# A nanobody against NADH-quinone oxidoreductase subunit C

A phenylalanine at the end of a helix marked this site on NADH-quinone oxidoreductase subunit C from a Lachnospiraceae bacterium. It lay among other hydrophobic residues, with a glutamate nearby and a β-strand alongside. The structures and outcomes described here were all predicted by a model, and experiments might show different effects on binding.

Target sequence, possibly a single domain of the protein: MRENYELTVIDCSELAGCALNMRRENARLVQICAVSIPDGYELSYSFAKEYEFINYRIVINENDKVVSIGDIYPGAVFYENEMKELFGVNIESMYLDYNNKLYKIETETPFKK

Starting nanobody, 126 residues: QVQLQESGGGLVQAGGSLRLSCAASGNPSYIILMGWYRQAPGKERELVASILKKGNTRYADSVKGRFTISRDNAKNTVYLQMNSLKPEDTAVYYCAAARRVSLGSWGLYESDYEYWGQGTQVTVSS

Co-folded model of the target and the binder:
Amino acid sequence: MRENYELTVIDCSELAGCALNMRRENARLVQICAVSIPDGYELSYSFAKEYEFINYRIVINENDKVVSIGDIYPGAVFYENEMKELFGVNIESMYLDYNNKLYKIETETPFKK
Amino acid sequence: QVQLQESGGGLVQAGGSLRLSCAASGNPSYIILMGWYRQAPGKERELVASILKKGNTRYADSVKGRFTISRDNAKNTVYLQMNSLKPEDTAVYYCAAARRVSLGSWGLYESDYEYWGQGTQVTVSS
């Protein structure tokens, strides 16, 4: 365990924004862990930069849709495929998740932040 | 805390079969990963087989085709059916379980497992 450790529980809709911020700060995606809970899963996305270990946790049920961060962190695709195959997690691309999501990201998010 | 209890070990002649069972208790409904490890005298403990709650399995090369892991999620029990046993299969067999998994490497490493049973002896005579 690294000395500097952060954990933030977020709504699953915030995940892409958190990943974009991590990419901007030159953090690496280190790991994704799944923990079983009564009605779903806790998914923890772990990022590291220099002296910090930063974790975002989402809590989902079988009906929740999780937007892929593979366009931000290509290495995430391996983990996301396993989440789908092993746990049945609904992973959607930014483009397919919402007809306008990729469109919105291109016009607003990367250039306004 | 999760507790694991193995049963079904014993003495068997080469070519024979045994079925090991491992029951989880103490809040076991959140167990995603279960598996079997074994340790022969003078050797390191090694993976035999692992299984996810959804039924996905992994096996050591030395047991593929002879051993079958399965689980009954309603009973929180994992089984190891061991057929065509050889003297080399002689070992203490340990049940292991975890509530979390690291994606990509699930079930491959001893450090993946959070809970361990006390072990059951399997002895295969020639």

Numbering runs sequentially along each chain, without an antibody scheme. At the start, the nanobody's CDR3 formed backbone hydrogen bonds with the target strand at Ile32, Ala34 and Ser36. CDR1 covered the strand's far end, and CDR2 rested on the helix at Leu86. Both chains had an Ile32, so its owner is always stated. Each mutant was compared with its parent, the best design up to that point.

## Around the target's helix

Threonine in place of Trp106, in CDR3, was predicted to be very harmful. The tryptophan had only grazed the target's Glu82 and Leu86, yet the mutant could not be docked reliably. The large ring may have supported the loop's shape or covered the helix edge, neither of which a small polar residue would do well.

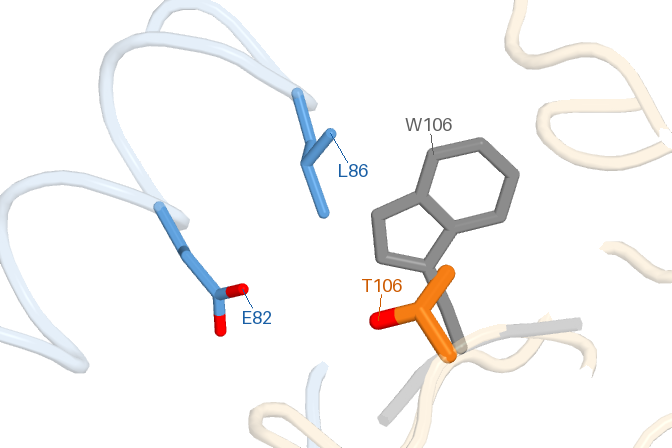
Threonine in place of Trp106 near the target's Glu82 and Leu86, with the old side chain gray, the new one orange and target residues blue. In every panel, a dashed line is a polar contact in that particular model; only those that persist from model to model count as bonds in the text.

With arginine in place of the nanobody's Ile32 and glutamine in place of Trp106, predicted binding was far weaker. The CDR1 isoleucine had rested against the target's Ser36 and Phe87, and the double mutant had no dependable placement. A charge would be costly to bury beside that ring, but the tryptophan was lost too, so the blame could not be divided.

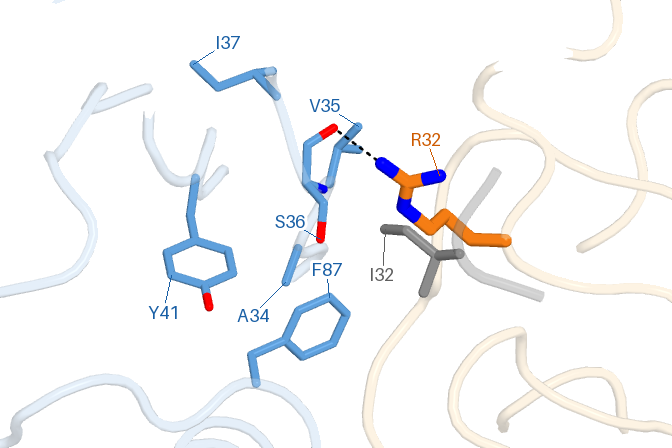
Arginine in place of the nanobody's Ile32, with target residues including Val35, Ser36, Tyr41 and Phe87.

Leucine in place of Lys54, in CDR2, was expected to hurt. The lysine had brushed the target's Leu86 and Phe87, whereas the leucine settled against Leu86. That firmer hydrophobic contact did not explain the loss. Possibly a positive charge was useful near this acidic helix.

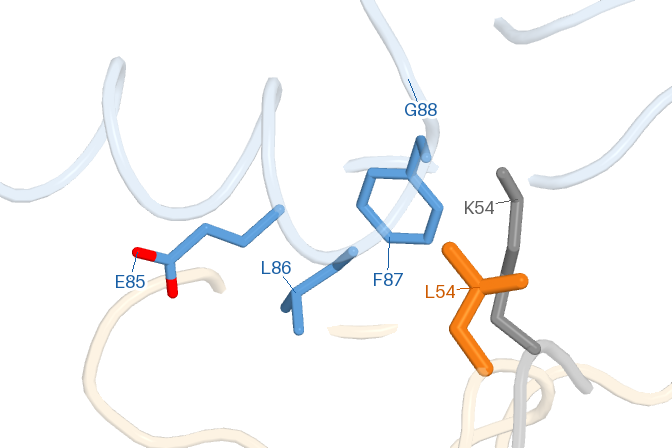
Leucine in place of Lys54, beside the target's Glu85, Leu86, Phe87 and Gly88.

## CDR3 along the strand

Proline in place of Ser102, together with phenylalanine in place of Asp112, was predicted to be harmless, though no improvement. Like the serine, the proline lightly touched the target's Gln31, Ile32 and Cys33. Position 112 made no lasting contact in either form.

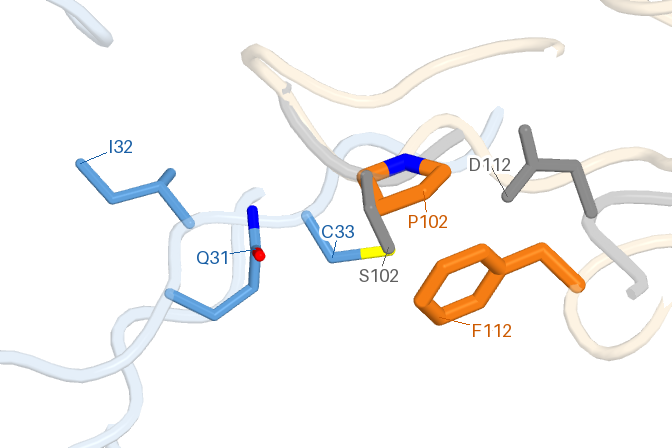
The mutant with proline in place of Ser102 and phenylalanine in place of Asp112, with the target's Gln31, Ile32 and Cys33.

The mutant with glycine in place of Ser102 was predicted to bind worse. The serine's faint contacts with the strand gave way to an uncertain binding position. Since rigid proline had been tolerated, glycine may have loosened the backbone between the nanobody's Val101 and Leu103, both hydrogen-bonded to the strand.

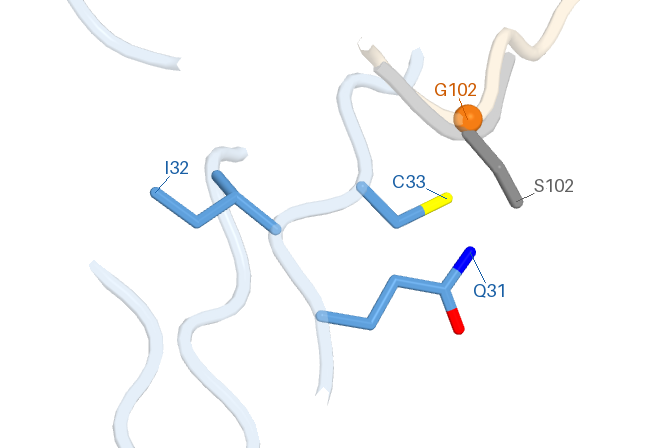
Glycine in place of Ser102, next to the target's Gln31, Ile32 and Cys33.

Lysine in place of Arg99 and glutamine in place of Arg100 left predicted binding about the same. The lysine kept the main-chain hydrogen bond to the target's Ser36, which requires no particular side chain. The glutamine lay against Val35, as the arginine had, and also reached Cys33.

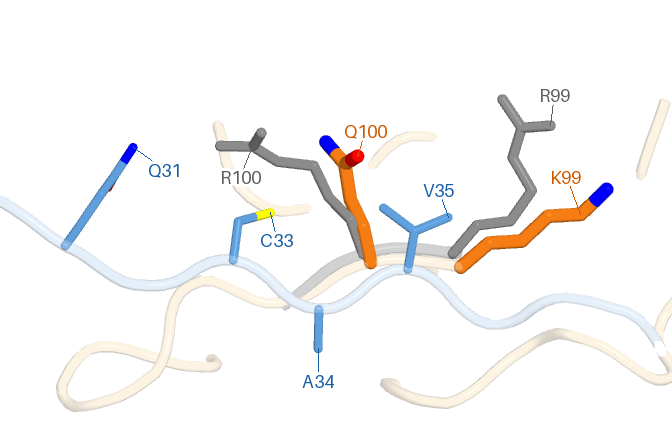
Lysine in place of Arg99 and glutamine in place of Arg100, with the target's Gln31, Cys33, Ala34 and Val35.

## The flanking loops

The modelled interface deteriorated with leucine in place of Arg58, in CDR2. The arginine had made only glancing contact with the target's Glu82, and the mutant had no trustworthy docked structure. Opposite charges attract even without close packing, so leucine probably removed a useful pull toward the glutamate.

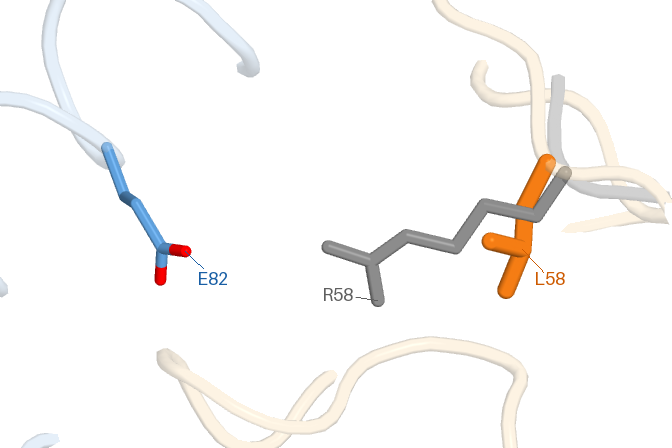
Leucine in place of Arg58, near the target's Glu82.

Threonine in place of Tyr30, in CDR1, was predicted to be harmful. The tyrosine had lain over the target's Ile37 and Pro38. Threonine kept Ile37 and gained packing and a backbone hydrogen bond at Ser36, but lost Pro38. Aromatic rings stack well on proline, and the new contacts apparently did not make up for that.

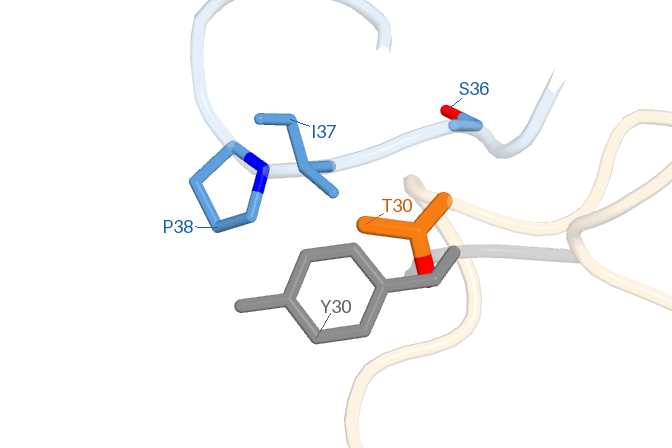
Threonine in place of Tyr30, with the target's Ser36, Ile37 and Pro38.

## Across strand and helix

Methionine in place of Arg100 was expected neither to help nor to hurt. It contacted the target's Cys33 as well as Val35. Elsewhere, the nanobody's Arg58 formed a salt bridge with Glu82 and its Ser102 closed against Gln31, while Arg99 lost its backbone bond to Ser36. These shifts may have offset one another.

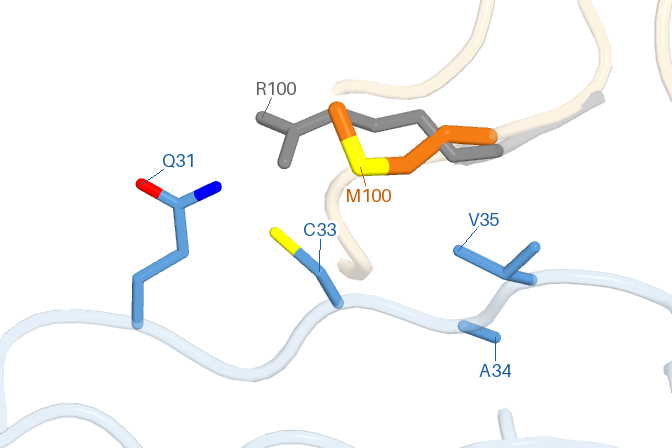
Methionine in place of Arg100, with the target's Gln31, Cys33, Ala34 and Val35.

Isoleucine in place of Leu103, in CDR3, was predicted to be harmless, with no gain. The leucine had nestled among the target's Ile32, Tyr79, Met83 and Phe87, with a backbone bond to that Ile32. Isoleucine preserved all of this and added contact with Glu82. The hydrophobic pocket seemed to accept either isomer.

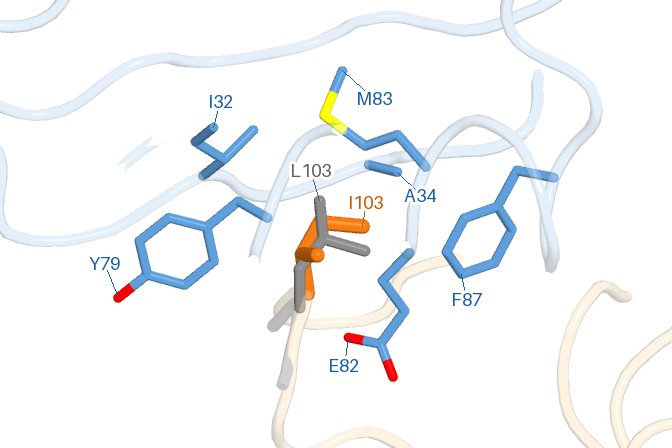
Isoleucine in place of Leu103, among target residues including Ile32, Tyr79, Glu82, Met83 and Phe87.

Predicted binding was weaker with phenylalanine in place of Leu52, in CDR2. The leucine had sat against the target's Leu86, and the model could not settle on a complex for the mutant. The ring was hydrophobic too, but perhaps too bulky for the space.

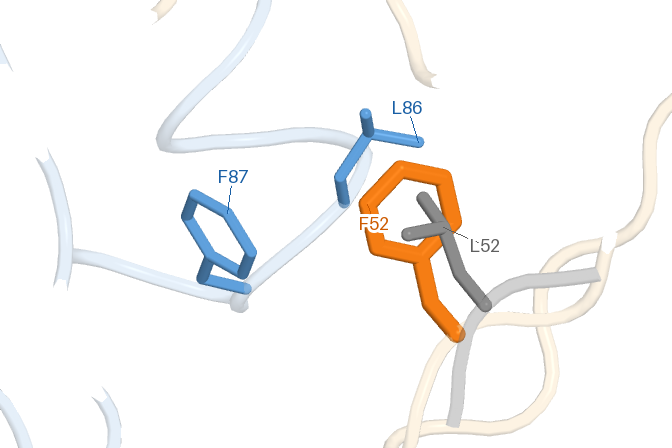
Phenylalanine in place of Leu52, beside the target's Leu86 and Phe87.

Serine in place of Arg100 left the modelled interface essentially as good as the parent's. Even this short side chain maintained contact with the target's Val35, suggesting that the position needed neither length nor charge.

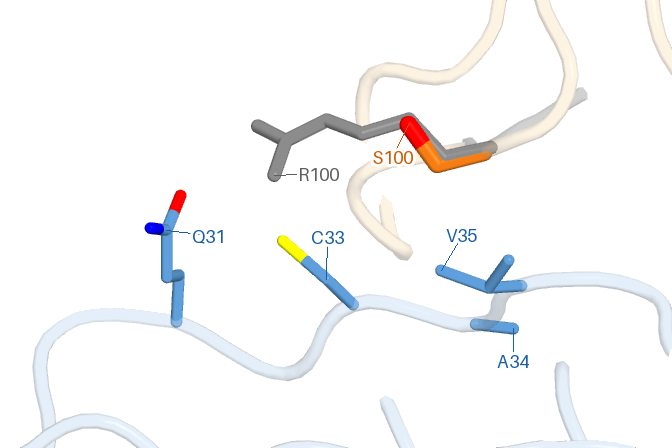
Serine in place of Arg100, with the target's Gln31, Cys33, Ala34 and Val35.

Leucine in place of Arg99 was expected to hurt. The backbone bond to the target's Ser36 disappeared, leaving only slight contact with Ala34, Val35 and Ser36. That bond had also vanished without penalty in the methionine mutant, so its loss was an incomplete explanation.

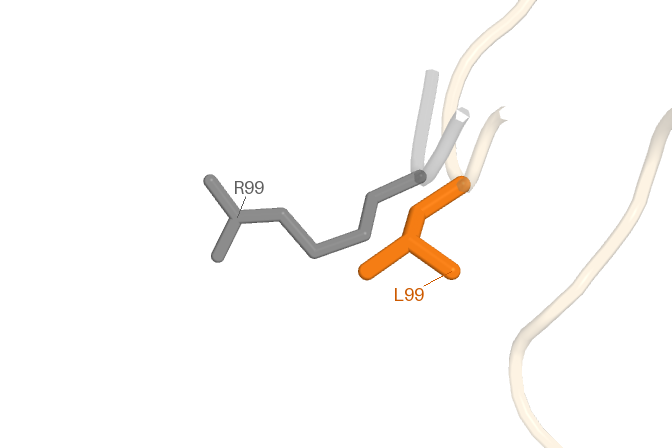
Leucine in place of Arg99, with no target residue near enough to be drawn.

The mutant carrying tyrosine in place of Arg100 and glutamine in place of Gly104 was predicted to bind much worse. The arginine had touched the target's Val35 and the glycine's backbone had hydrogen-bonded to Glu82, but no credible complex emerged for the mutant. Position 100 had tolerated varied side chains, which cast suspicion on crowding at 104, although neither mutation was tested alone.

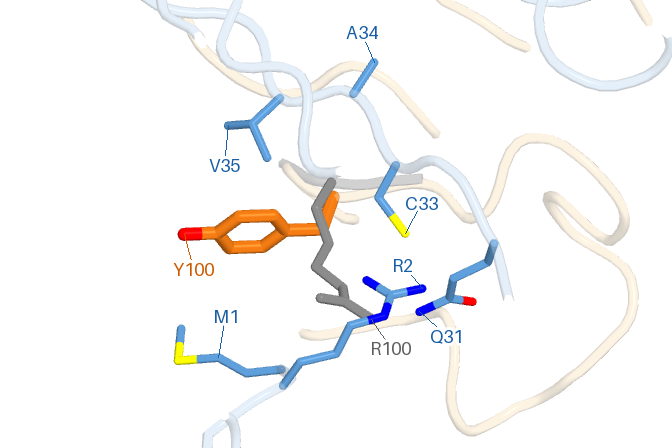
Tyrosine in place of Arg100, with target residues including Arg2, Gln31, Cys33 and Val35.

## The surface around the target's Phe87

Leucine in place of the nanobody's Ile32 was predicted to be helpful, and this mutant became the parent. It kept the contacts with the target's Ser36 and Phe87 and added Val35, although the nanobody's Arg99 lost its backbone bond to Ser36. Leucine branches farther from the backbone than isoleucine, which probably let it fill the space between strand and helix better.

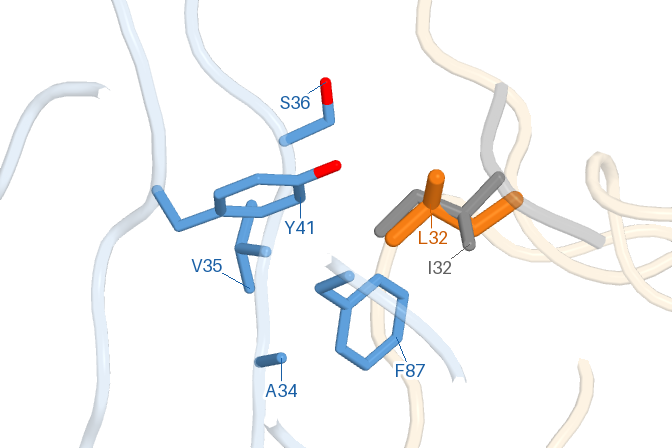
Leucine in place of the nanobody's Ile32, with the target's Ala34, Val35, Ser36, Tyr41 and Phe87.

On the new parent, isoleucine in place of Leu103 again made no real difference to predicted binding. It retained the backbone bond to the target's Ile32 and the same hydrophobic neighbors, Ile32, Tyr79, Met83 and Phe87. The parent kept its leucine.

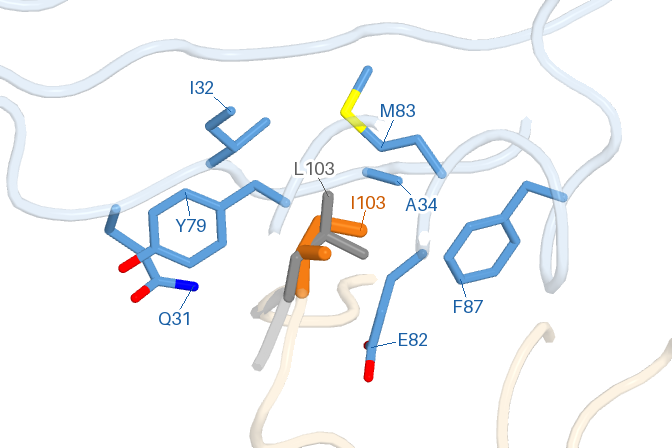
Isoleucine in place of Leu103 on the Leu32 parent, with target residues including Ile32, Tyr79, Met83 and Phe87.

With isoleucine in place of Tyr30 and tyrosine in place of Leu103, the modelled interface deteriorated sharply. Tyr30 had covered the target's Ser36, Ile37 and Pro38, and Leu103 had occupied the pocket, whereas the mutant could not be positioned with confidence. Losing a ring at the rim and forcing one into the pocket were both plausible causes.

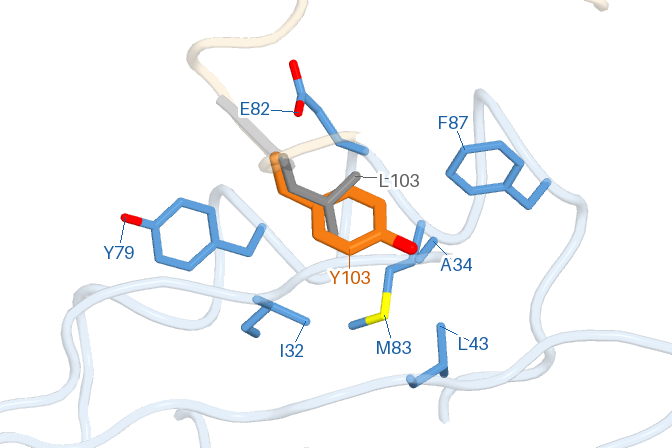
Tyrosine in place of Leu103, with the mutant laid onto the parent's pose among target residues including Ile32, Tyr79, Met83 and Phe87.

## The edges of the contact patch

Isoleucine in place of Leu52, combined with tyrosine in place of Arg99, gave stronger predicted binding, and both mutations passed into the next parent. The isoleucine leaned on the target's Leu86 as the leucine had. The tyrosine, like the parent's arginine, only skimmed Ala34, Val35 and Ser36. These unchanged contacts did not explain the gain, and neither mutation could be credited alone.

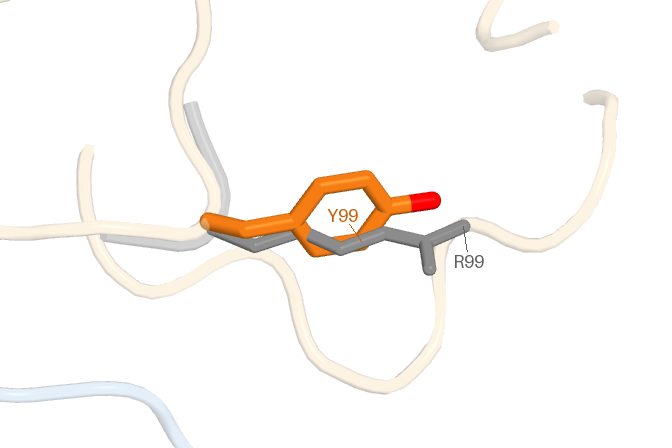
Tyrosine in place of Arg99, with no target residue within drawing range.

Alanine in place of Arg100 was predicted to be harmful. The arginine had lain against the target's Cys33 and Val35, despite being near the like-charged Arg2. Alanine removed that repulsion but scarcely reached the strand, and the nanobody's Ile52 lost its packing against Leu86. Some contact with Val35 seemed to matter, as even serine had kept it, albeit on an earlier parent.

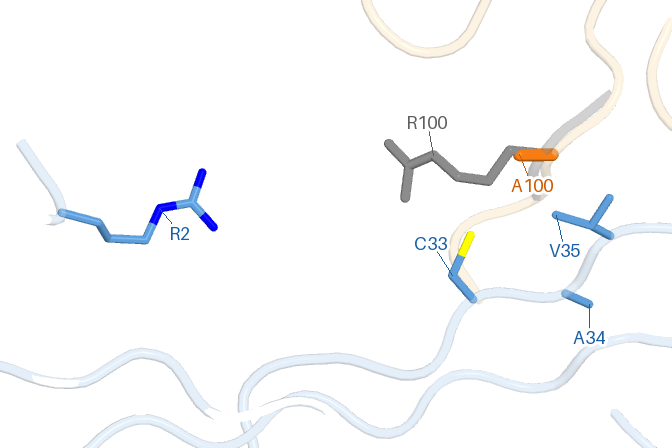
Alanine in place of Arg100, with the target's Arg2, Cys33, Ala34 and Val35.

## The resulting nanobody

The best design carried leucine in place of the nanobody's Ile32, isoleucine in place of Leu52 and tyrosine in place of Arg99. It was predicted to bind far better than the starting nanobody, with moderate confidence in the modelled interface.

Final sequence: QVQLQESGGGLVQAGGSLRLSCAASGNPSYILLMGWYRQAPGKERELVASIIKKGNTRYADSVKGRFTISRDNAKNTVYLQMNSLKPEDTAVYYCAAAYRVSLGSWGLYESDYEYWGQGTQVTVSS

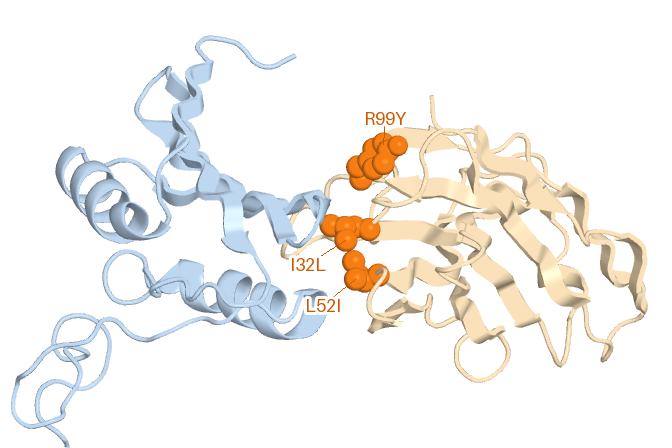
The whole final complex, with the target pale blue, the nanobody pale orange and the side chains that differ from the start as orange spheres.

## What the target asked of a binder

The predictions favored aliphatic side chains around the target's Phe87, supported by backbone pairing with the strand. The nanobody's Val101 and Leu103 supplied both, and isoleucine served equally at 103. Leucine was preferred at nanobody position 32, where it finally reached the target's Ala34, Val35, Ser36, Tyr41 and Phe87. Leucine or isoleucine at 52, alongside Asn56, covered the target's Leu86.

The target's Glu82 was the polar anchor. In the final model it formed a salt bridge with the nanobody's Arg58 and hydrogen bonds with Trp106 and the backbone of Gly104. At the other end, the predictions favored keeping Tyr30 over the target's Pro38. Nanobody position 100 accepted several side chains that maintained contact with Val35, while tyrosine at 99 was supported only in combination with Ile52.

The predictions argued against threonine at nanobody positions 30 or 106, phenylalanine at 52, leucine at 54, 58 or 99, alanine at 100 and glycine at 102. Arginine at 32, tyrosine at 103 and glutamine at 104 also looked risky, though each was seen only in a double mutant.